The target was a putative effector protein from Ceratobasidium theobromae, possibly a single domain of it: MQLINFLAFVGTSFLALGGVQAAENFRATCKDIKLKSNTVLQASCQKADGKYSSSSLDLNKCIVNNNWKLQCQANGNFGNSCRNCSYQDFGALYCYCDPGSNFASINLDTCIGNNNGQLFCFL

Its site combined aromatic side chains on strands and a loop with a charged helical patch. The starting binder was an antibody Fv: VH: EVQLVQSGAEVKKPGSSVKVSCKASGYTFTSSVIHWVRQAPGQGLEWIGYIELLYDEAKYAQKFQGRVTLTSDKSTSTAYMELSSLRSEDTAVYYCARHNVNSPYWDVWGQGTTVTVSS VL: DIQMTQSPSSLSASVGDRVTITCRASEHVGKLTSWYQQKPGKVPKLLIYNAHSLAEGVPSRFSGSGSGTDFTLTISSLQPEDVATYYCQHSLLGPYTFGQGTRLEIK

This is the structural model for those sequences.
Amino acid sequence: MQLINFLAFVGTSFLALGGVQAAENFRATCKDIKLKSNTVLQASCQKADGKYSSSSLDLNKCIVNNNWKLQCQANGNFGNSCRNCSYQDFGALYCYCDPGSNFASINLDTCIGNNNGQLFCFL
Amino acid sequence: EVQLVQSGAEVKKPGSSVKVSCKASGYTFTSSVIHWVRQAPGQGLEWIGYIELLYDEAKYAQKFQGRVTLTSDKSTSTAYMELSSLRSEDTAVYYCARHNVNSPYWDVWGQGTTVTVSS
Amino acid sequence: DIQMTQSPSSLSASVGDRVTITCRASEHVGKLTSWYQQKPGKVPKLLIYNAHSLAEGVPSRFSGSGSGTDFTLTISSLQPEDVATYYCQHSLLGPYTFGQGTRLEIK
């Protein structure tokens, strides 16, 4: 099924209502966002019924370290080479990554979405 | 060229409010955070808060919580700081500064806006 | 809140001297610190970010070091144009506090 057909099923081309499935931009519908254990994103995310549920996502499933450039990639396992990571309240993940323990960052909204209260990799 | 241009100097009475503007140009406004900092005469730099411009989410230093409101107007690429219940110790130069969220630093500062609070 | 404490609060030195300014964070901030220069009547200018990295256009006589809680700004050979107040700042999490500043003057 094509992405266009899925958007047509929702009846709009945008996420104005915070609908049944939010694709990217998890920060639009999630709160209480924090990072645990260097790689695990936790948040309280809005469901289709408007209620919030707790969700966790291992960002190794979503992010790769490509020579200090953090990028969205399935099972990128960035945690194998990145450490001392922190979540910034404005949506960035900051890390220090091999080689050389150099600074690297990514805007998590580009890789992470909310599907009915569950964080997922939007790739 | 990336620029932040702030509104002009203001003279205010105690108990009133001031709203300072910070107009951004030369970059994608919503891709950044705008920080607000003040500097009283002869004193150091004091962080007031920031506004994240994609979702209009603001955070404030505890000292200013309840007296400061940060807003934006995306159609004019302008951030605003409103400080209420002004006192003489609020006399300062107020700066805005851009924070590209992919960098651990603030790279562009506005020219500053002098706010004088006197009776 | 993470407090940043600078030392000294002021100093005078001669042209050519090596100048060292220190900054201590009340909690570990990793390498997420910056140094700013503010010349009289001017806006602050970024010198050092990420504890060690020179900002674009900053002369190589400036350097930064440290991680965790203890950070240093060094000017290897002081020049007349370096007369300014210097501020450290952390950027780990808000509030993004500044050190109280170090006023540097030429003897």
């Amino acid at each position: 099924m094509q992405l266009i057909n899925f958007l047509a099923f929702v009846g709009t081309s945008f996420l104005a209502l915070g609908g049944v499935q939010a694709a990217e931009n998890f920060r639009a519908t999630c709160k209480d966002i924090k990072l645990k254990s260097n790689t695990v994103l936790q948040a309280s995310c809005q469901k289709a019924d408007g209620k919030y549920s707790s969700s966790s996502l291992d960002l190794n499933k979503c992010i790769v370290n490509n020579n200090w450039k953090l990028q969205c990639q399935a099972n990128g396992n960035f945690g194998n080479s990145c450490r001392n990571c922190s979540y910034q309240d404005f949506g960035a993940l900051y890390c220090y990554c091999d080689p050389g323990s150099n600074f690297a960052s990514i805007n998590l909204d580009t890789c992470i979405g909310n599907n009915n209260g569950q964080l997922f990799c939007f790739l | 060229e990336v620029q932040l241009v702030q509104s002009g100097a203001e003279v205010k009475k105690p108990g009133s409010s001031v709203k300072v503007s910070c107009k951004a140009s030369g970059y994608t406004f919503t891709s950044s955070v705008i920080h607000w900092v003040r500097q009283a005469p002869g004193q150091g730099l004091e962080w007031i808060g920031y506004i994240e411009l994609l979702y209009d989410e603001a955070k404030y230093a505890q000292k200013f919580q309840g007296r400061v409101t940060l807003t934006s107007d995306k159609s004019t690429s302008t951030a605003y700081m409103e400080l209420s219940s002004l006192r003489s110790e609020d006399t300062a130069v107020y700066y805005c500064a851009r924070h590209n969220v992919n960098s651990p630093y603030w790279d562009v500062w506005g020219q500053g806006t002098t706010v004088t609070v006197s009776s | 809140d993470i407090q940043m404490t600078q030392s000294p609060s002021s100093l005078s030195a001669s042209v050519g001297d090596r100048v060292t300014i220190t900054c201590r964070a009340s909690e570990h901030v990793g390498k997420l610190t910056s140094w700013y220069q503010q010349k009289p009547g001017k806006v602050p200018k970024l010198l050092i970010y990420n504890a060690h990295s020179l900002a674009e256009g900053v002369p190589s006589r400036f350097s930064g070091s440290g991680s965790g809680t203890d950070f240093t700004l060094t000017i290897s050979s002081l020049q007349p144009e370096d007369v300014a107040t210097y501020y450290c700042q952390h950027s780990l999490l808000g509030p993004y506090t500044f050190g109280q500043g170090t006023r540097l003057e030429i003897k």

All structures and binding effects described here were computed, and none was measured at the bench. Numbering is sequential along each chain, with HC and LC marking the antibody's heavy and light chains.

Initially, HC Val33, Tyr50, Glu52, His99 and Val101 surrounded target Phe90. CDR-H2 also met target Arg27 and Asp109, while CDR-H3 and the LC covered target Tyr94, Tyr96 and Phe103. Each step modified the parent sequence, the best design up to that point.

In our computational screen, HC Tyr55→Ser + LC Tyr96→Gln was predicted to weaken binding. HC Tyr55 had rested against target Arg27 and Ala28 and hydrogen-bonded to Asp109, whereas serine held no lasting contact. LC position 96 was marginal with either residue, so the missing HC ring seemed the likelier cause. The parent sequence stayed.

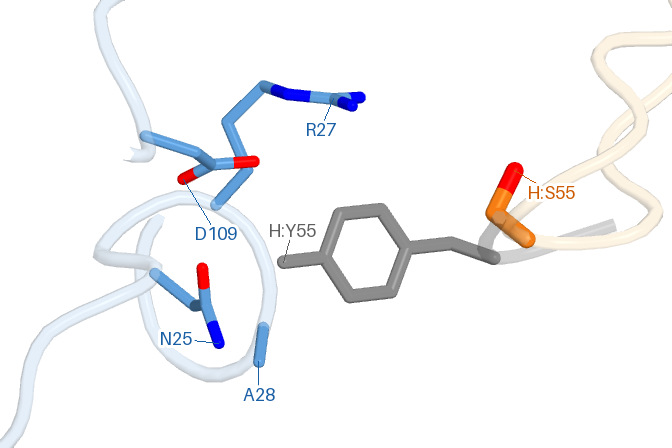
HC Tyr55→Ser, old side chain gray and new orange, with target Asn25, Arg27, Ala28 and Asp109 in blue. Dashes in these pictures mark polar contacts in a single prediction; the text counts only contacts that most of the models share.

Our model estimated that HC Tyr55→Lys + LC Leu92→Val + LC Leu93→Phe diminished binding. Lysine formed a salt bridge with target Asp109, but gave up the ring's packing and brought positive charge near target Arg27, plausibly a poor trade. LC Val92 kept the backbone hydrogen bond to target Gln88, and LC position 93 remained peripheral. The substitutions were dropped.

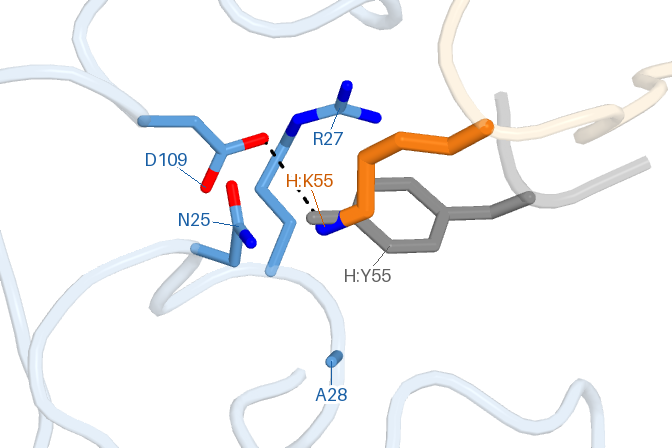
HC Tyr55→Lys beside target Arg27, Ala28 and Asp109.

HC Asn102→Thr + LC Gly94→Ser likely favored complex formation, according to the prediction. In CDR-H3, threonine preserved the backbone hydrogen bond to target Ser105 and added packing against Ile106, which may have suited its methyl group. LC Ser94 brushed target Asp89, where glycine had made no stable contact. Both entered the parent sequence, their separate contributions unresolved.

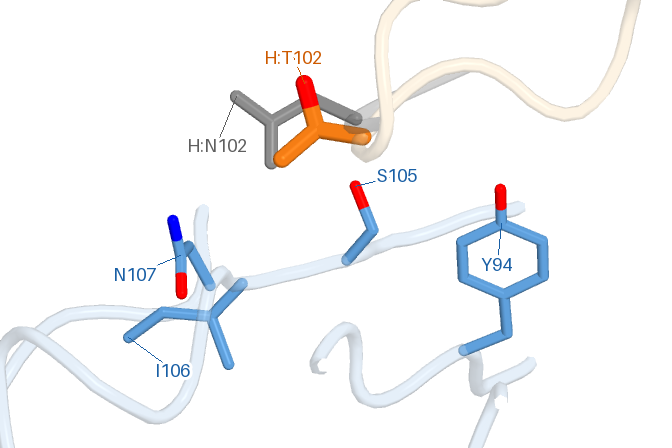
HC Asn102→Thr with target Tyr94, Ser105, Ile106 and Asn107.

In the screen, HC His99→Gln + HC Val101→Ile was predicted to strengthen binding. Glutamine, like histidine, lay against target Phe90 and hydrogen-bonded to Tyr94. Isoleucine retained valine's contacts with those two target residues and, being one carbon larger, also reached Asn107. Fuller packing was a reasonable explanation, though neither substitution was tested alone. Both were carried forward.

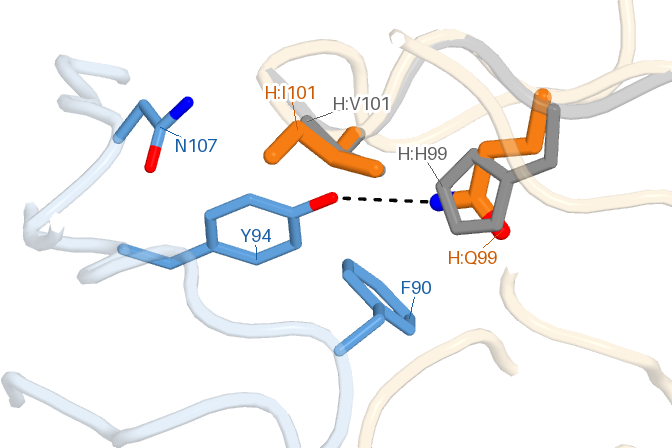
HC His99→Gln + HC Val101→Ile with target Phe90, Tyr94 and Asn107.

The model estimated that HC Tyr50→Leu + HC Glu52→Lys + LC Leu92→Ile greatly diminished binding. HC Leu50 scarcely reached target Phe90, against which tyrosine had packed. HC Lys52 still touched Phe90 and hydrogen-bonded to its backbone, but the salt bridge to target Arg27 became a presumably repulsive pairing of positive charges. LC Ile92 recovered a backbone hydrogen bond to target Gln88 that the parent sequence by then lacked. None was kept.

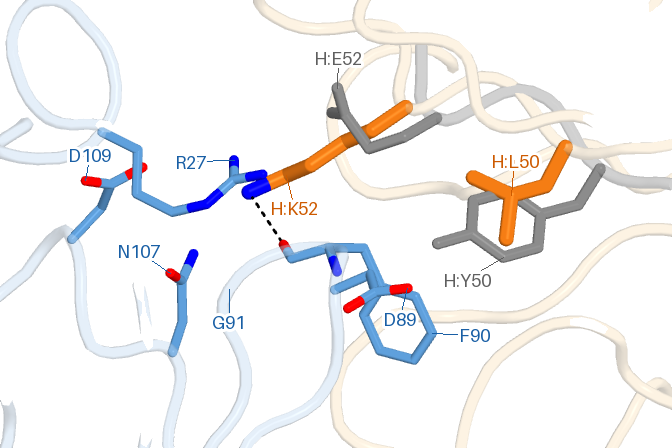
HC Tyr50→Leu + HC Glu52→Lys near target Arg27, Asp89 and Phe90.

HC Tyr55→Val + HC Gln99→Leu likely disfavored complex formation, by a large computed margin. Valine touched target Ala28 but lost Arg27 and Asp109. Leucine stayed against target Phe90 but could not hydrogen-bond to Tyr94. The packing of HC Tyr50 on target Phe90 and the salt bridge from HC Glu57 to target Arg27 also disappeared, suggesting a wider disturbance. The parent sequence was retained.

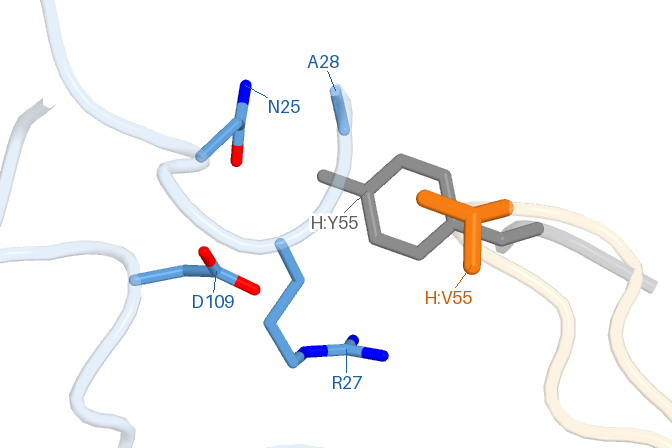
HC Tyr55→Val with target Arg27, Ala28 and Asp109.

In the next step, HC Tyr55→Gln + LC Leu32→Glu was predicted to weaken binding sharply. Glutamine kept only the contact with target Ala28. In CDR-L1, glutamate merely grazed target Tyr94, replacing leucine's hydrophobic packing with a charge that was probably costly to shield from water. HC Tyr50 also took over from HC Lys59 against target Asp89. The pair was discarded.

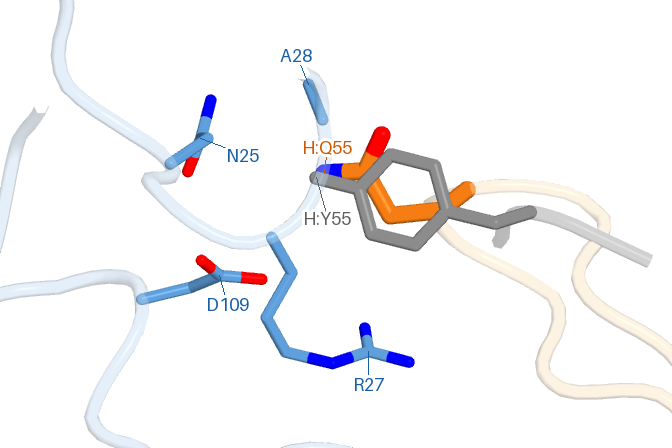
HC Tyr55→Gln near target Arg27, Ala28 and Asp109.

Our model estimated that HC Ser32→Ala + HC Leu54→Lys + LC Lys31→Arg boosted binding. Where HC Leu54 had only skimmed target Asp109, lysine formed a salt bridge with it and a hydrogen bond to Asn25. LC Arg31 remained against target Tyr96 and added a hydrogen bond to the Ser101 backbone, while LC Asn50 gained packing on that same tyrosine. HC position 32 made no persistent contact before or after. All three joined the parent sequence, with no way to credit one alone.

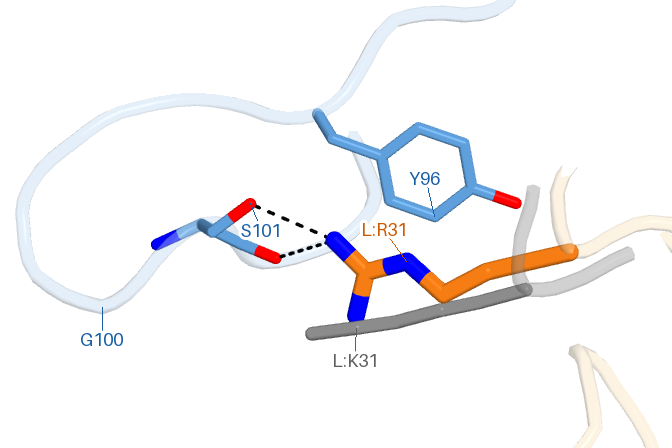
LC Lys31→Arg with target Tyr96, Gly100 and Ser101.

HC Lys54→Leu + HC Ile101→Val likely disfavored complex formation in the model. These returns to the starting residues removed lysine's polar contacts with target Asn25 and Asp109 and isoleucine's packing against target Asn107. This step could not separate the two losses, and the parent sequence stood.

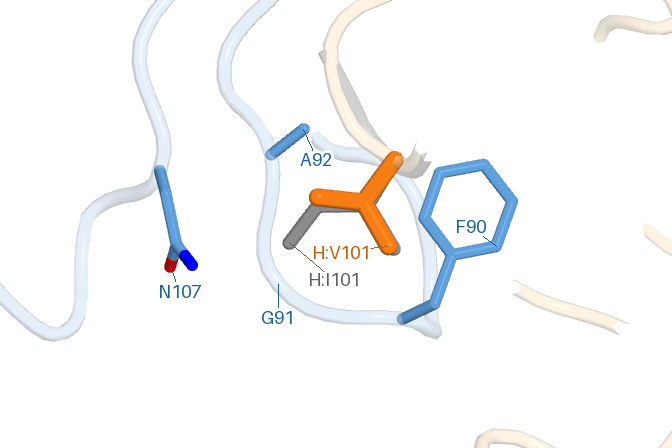
HC Ile101→Val with target Phe90, Ala92 and Asn107.

In our screen, HC Gln99→Leu + LC Leu32→Tyr was predicted to weaken binding. LC Tyr32 extended its packing from target Tyr94 to Ser86 and Tyr96, and hydrogen-bonded to the target backbone at Asn84 and Tyr94. HC Leu99, however, again lacked the hydrogen bond to target Tyr94. That loss may have outweighed the gains, or the larger ring may have fitted less well than its contacts implied. Neither was adopted.

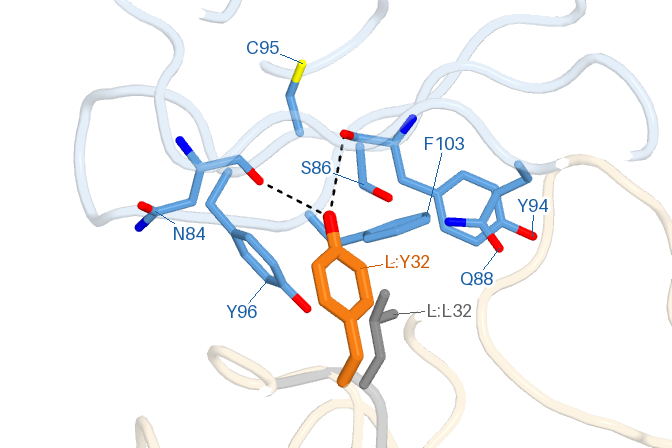
LC Leu32→Tyr among target Asn84, Ser86, Tyr94 and Tyr96.

The model estimated that HC Glu52→Trp + LC Leu32→Phe diminished binding. Tryptophan spread over target Arg27, Phe90 and Gly91, and phenylalanine over target Ser86, Tyr94 and Tyr96. Both touched more of the target than their predecessors, but glutamate's salt bridge to Arg27 was gone, suggesting that aromatic bulk could not replace the charge pair. The parent sequence was unchanged.

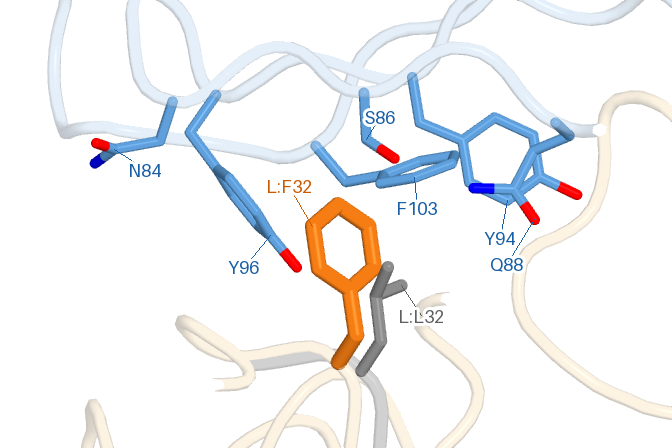
LC Leu32→Phe among target Ser86, Tyr94 and Tyr96.

HC Lys54→Glu + LC Leu92→Tyr likely left complex formation about the same, as modelled. Glutamate lost lysine's links to target Asn25 and Asp109, while LC Tyr92, like leucine, only brushed target Gln88. The contacts did not explain this tolerance; perhaps the lysine's bonds were worth little. The parent sequence was kept.

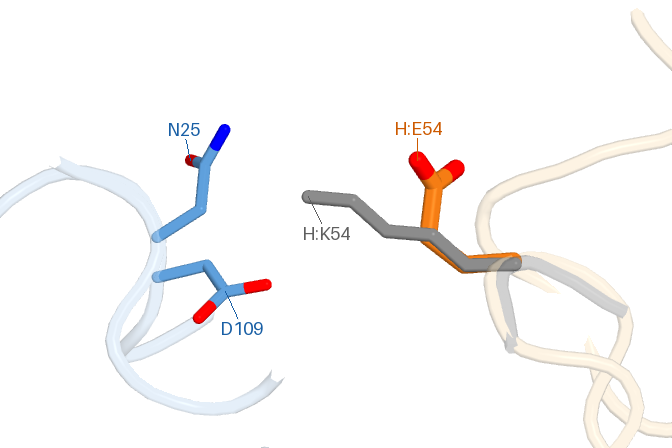
HC Lys54→Glu with target Asn25 and Asp109.

In the screen, HC Ile101→Val + LC Asn50→Pro was predicted to weaken binding. Valine lost the packing against target Asn107 and, this time, the backbone hydrogen bond to Tyr94. In CDR-L2, proline gave up asparagine's hydrogen bond to target Tyr96 and its packing against Tyr96 and Phe103. New contacts from HC Pro104 to target Tyr94 and from LC Leu92 to target Gln88 apparently did not compensate. Both substitutions were set aside.

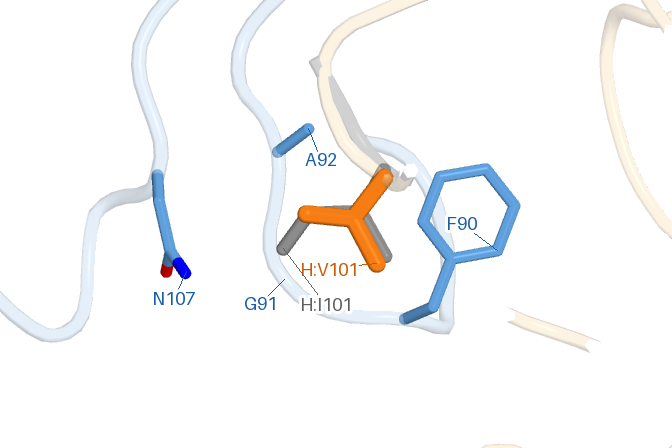
HC Ile101→Val near target Phe90, Gly91 and Asn107.

Our model estimated that HC Lys54→Glu + LC His52→Lys + LC Leu92→Tyr did not appreciably change binding. LC position 52 had no sustained target contact with either residue, and LC Tyr92 stayed peripheral. The bonds to target Asn25 and Asp109 again vanished without evident cost, hinting that the earlier double reversion had suffered mainly from losing HC Ile101. The parent sequence remained.

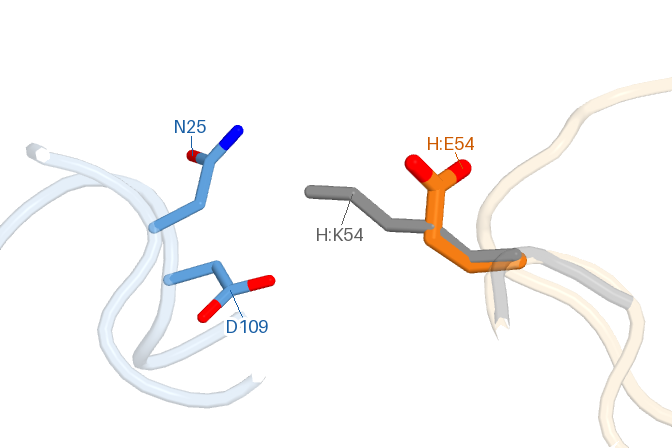
HC Lys54→Glu beside target Asn25 and Asp109.

The best design overall carried HC Ser32→Ala + HC Leu54→Lys + HC His99→Gln + HC Val101→Ile + HC Asn102→Thr + LC Lys31→Arg + LC Gly94→Ser. It was predicted to bind far better than the start, with a confidently modelled interface: VH: EVQLVQSGAEVKKPGSSVKVSCKASGYTFTSAVIHWVRQAPGQGLEWIGYIELKYDEAKYAQKFQGRVTLTSDKSTSTAYMELSSLRSEDTAVYYCARQNITSPYWDVWGQGTTVTVSS VL: DIQMTQSPSSLSASVGDRVTITCRASEHVGRLTSWYQQKPGKVPKLLIYNAHSLAEGVPSRFSGSGSGTDFTLTISSLQPEDVATYYCQHSLLSPYTFGQGTRLEIK

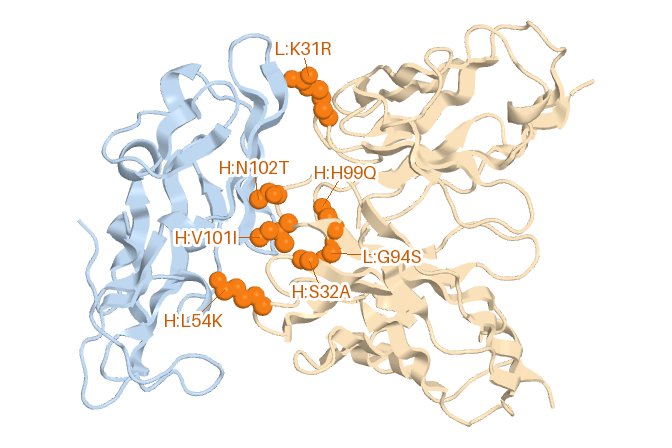
The final complex, target pale blue and binder pale orange, with side chains that differ from the start as orange spheres.

Taken together, the predictions favored a binder that enclosed target Phe90 with HC Val33, Tyr50 and Ile101, and met target Arg27 with the acidic HC Glu52 and Glu57. At HC position 55 they favored tyrosine, able both to cover target Arg27 and Ala28 and to hydrogen-bond to Asp109. Along the strands, they preferred a polar HC Gln99 bonded to target Tyr94, and branched HC Ile101 and Thr102 against the target's Ser105 to Asn107 stretch. The favored LC offered a modest hydrophobic Leu32 to target Tyr94, with hydrogen-bonding Arg31 and Asn50 around target Tyr96. HC position 54 appeared to accept either charge.

Because substitutions always came in groups, these preferences remained inferences. The changes to avoid, judging from designs predicted to bind less well, were replacing HC Tyr55, removing the acid at HC position 52, placing positive charge beside target Arg27, shortening HC Ile101, and giving up the hydrogen bonds of HC Gln99 or LC Asn50. Extra aromatic contact at LC position 32 did not rescue either design that carried it.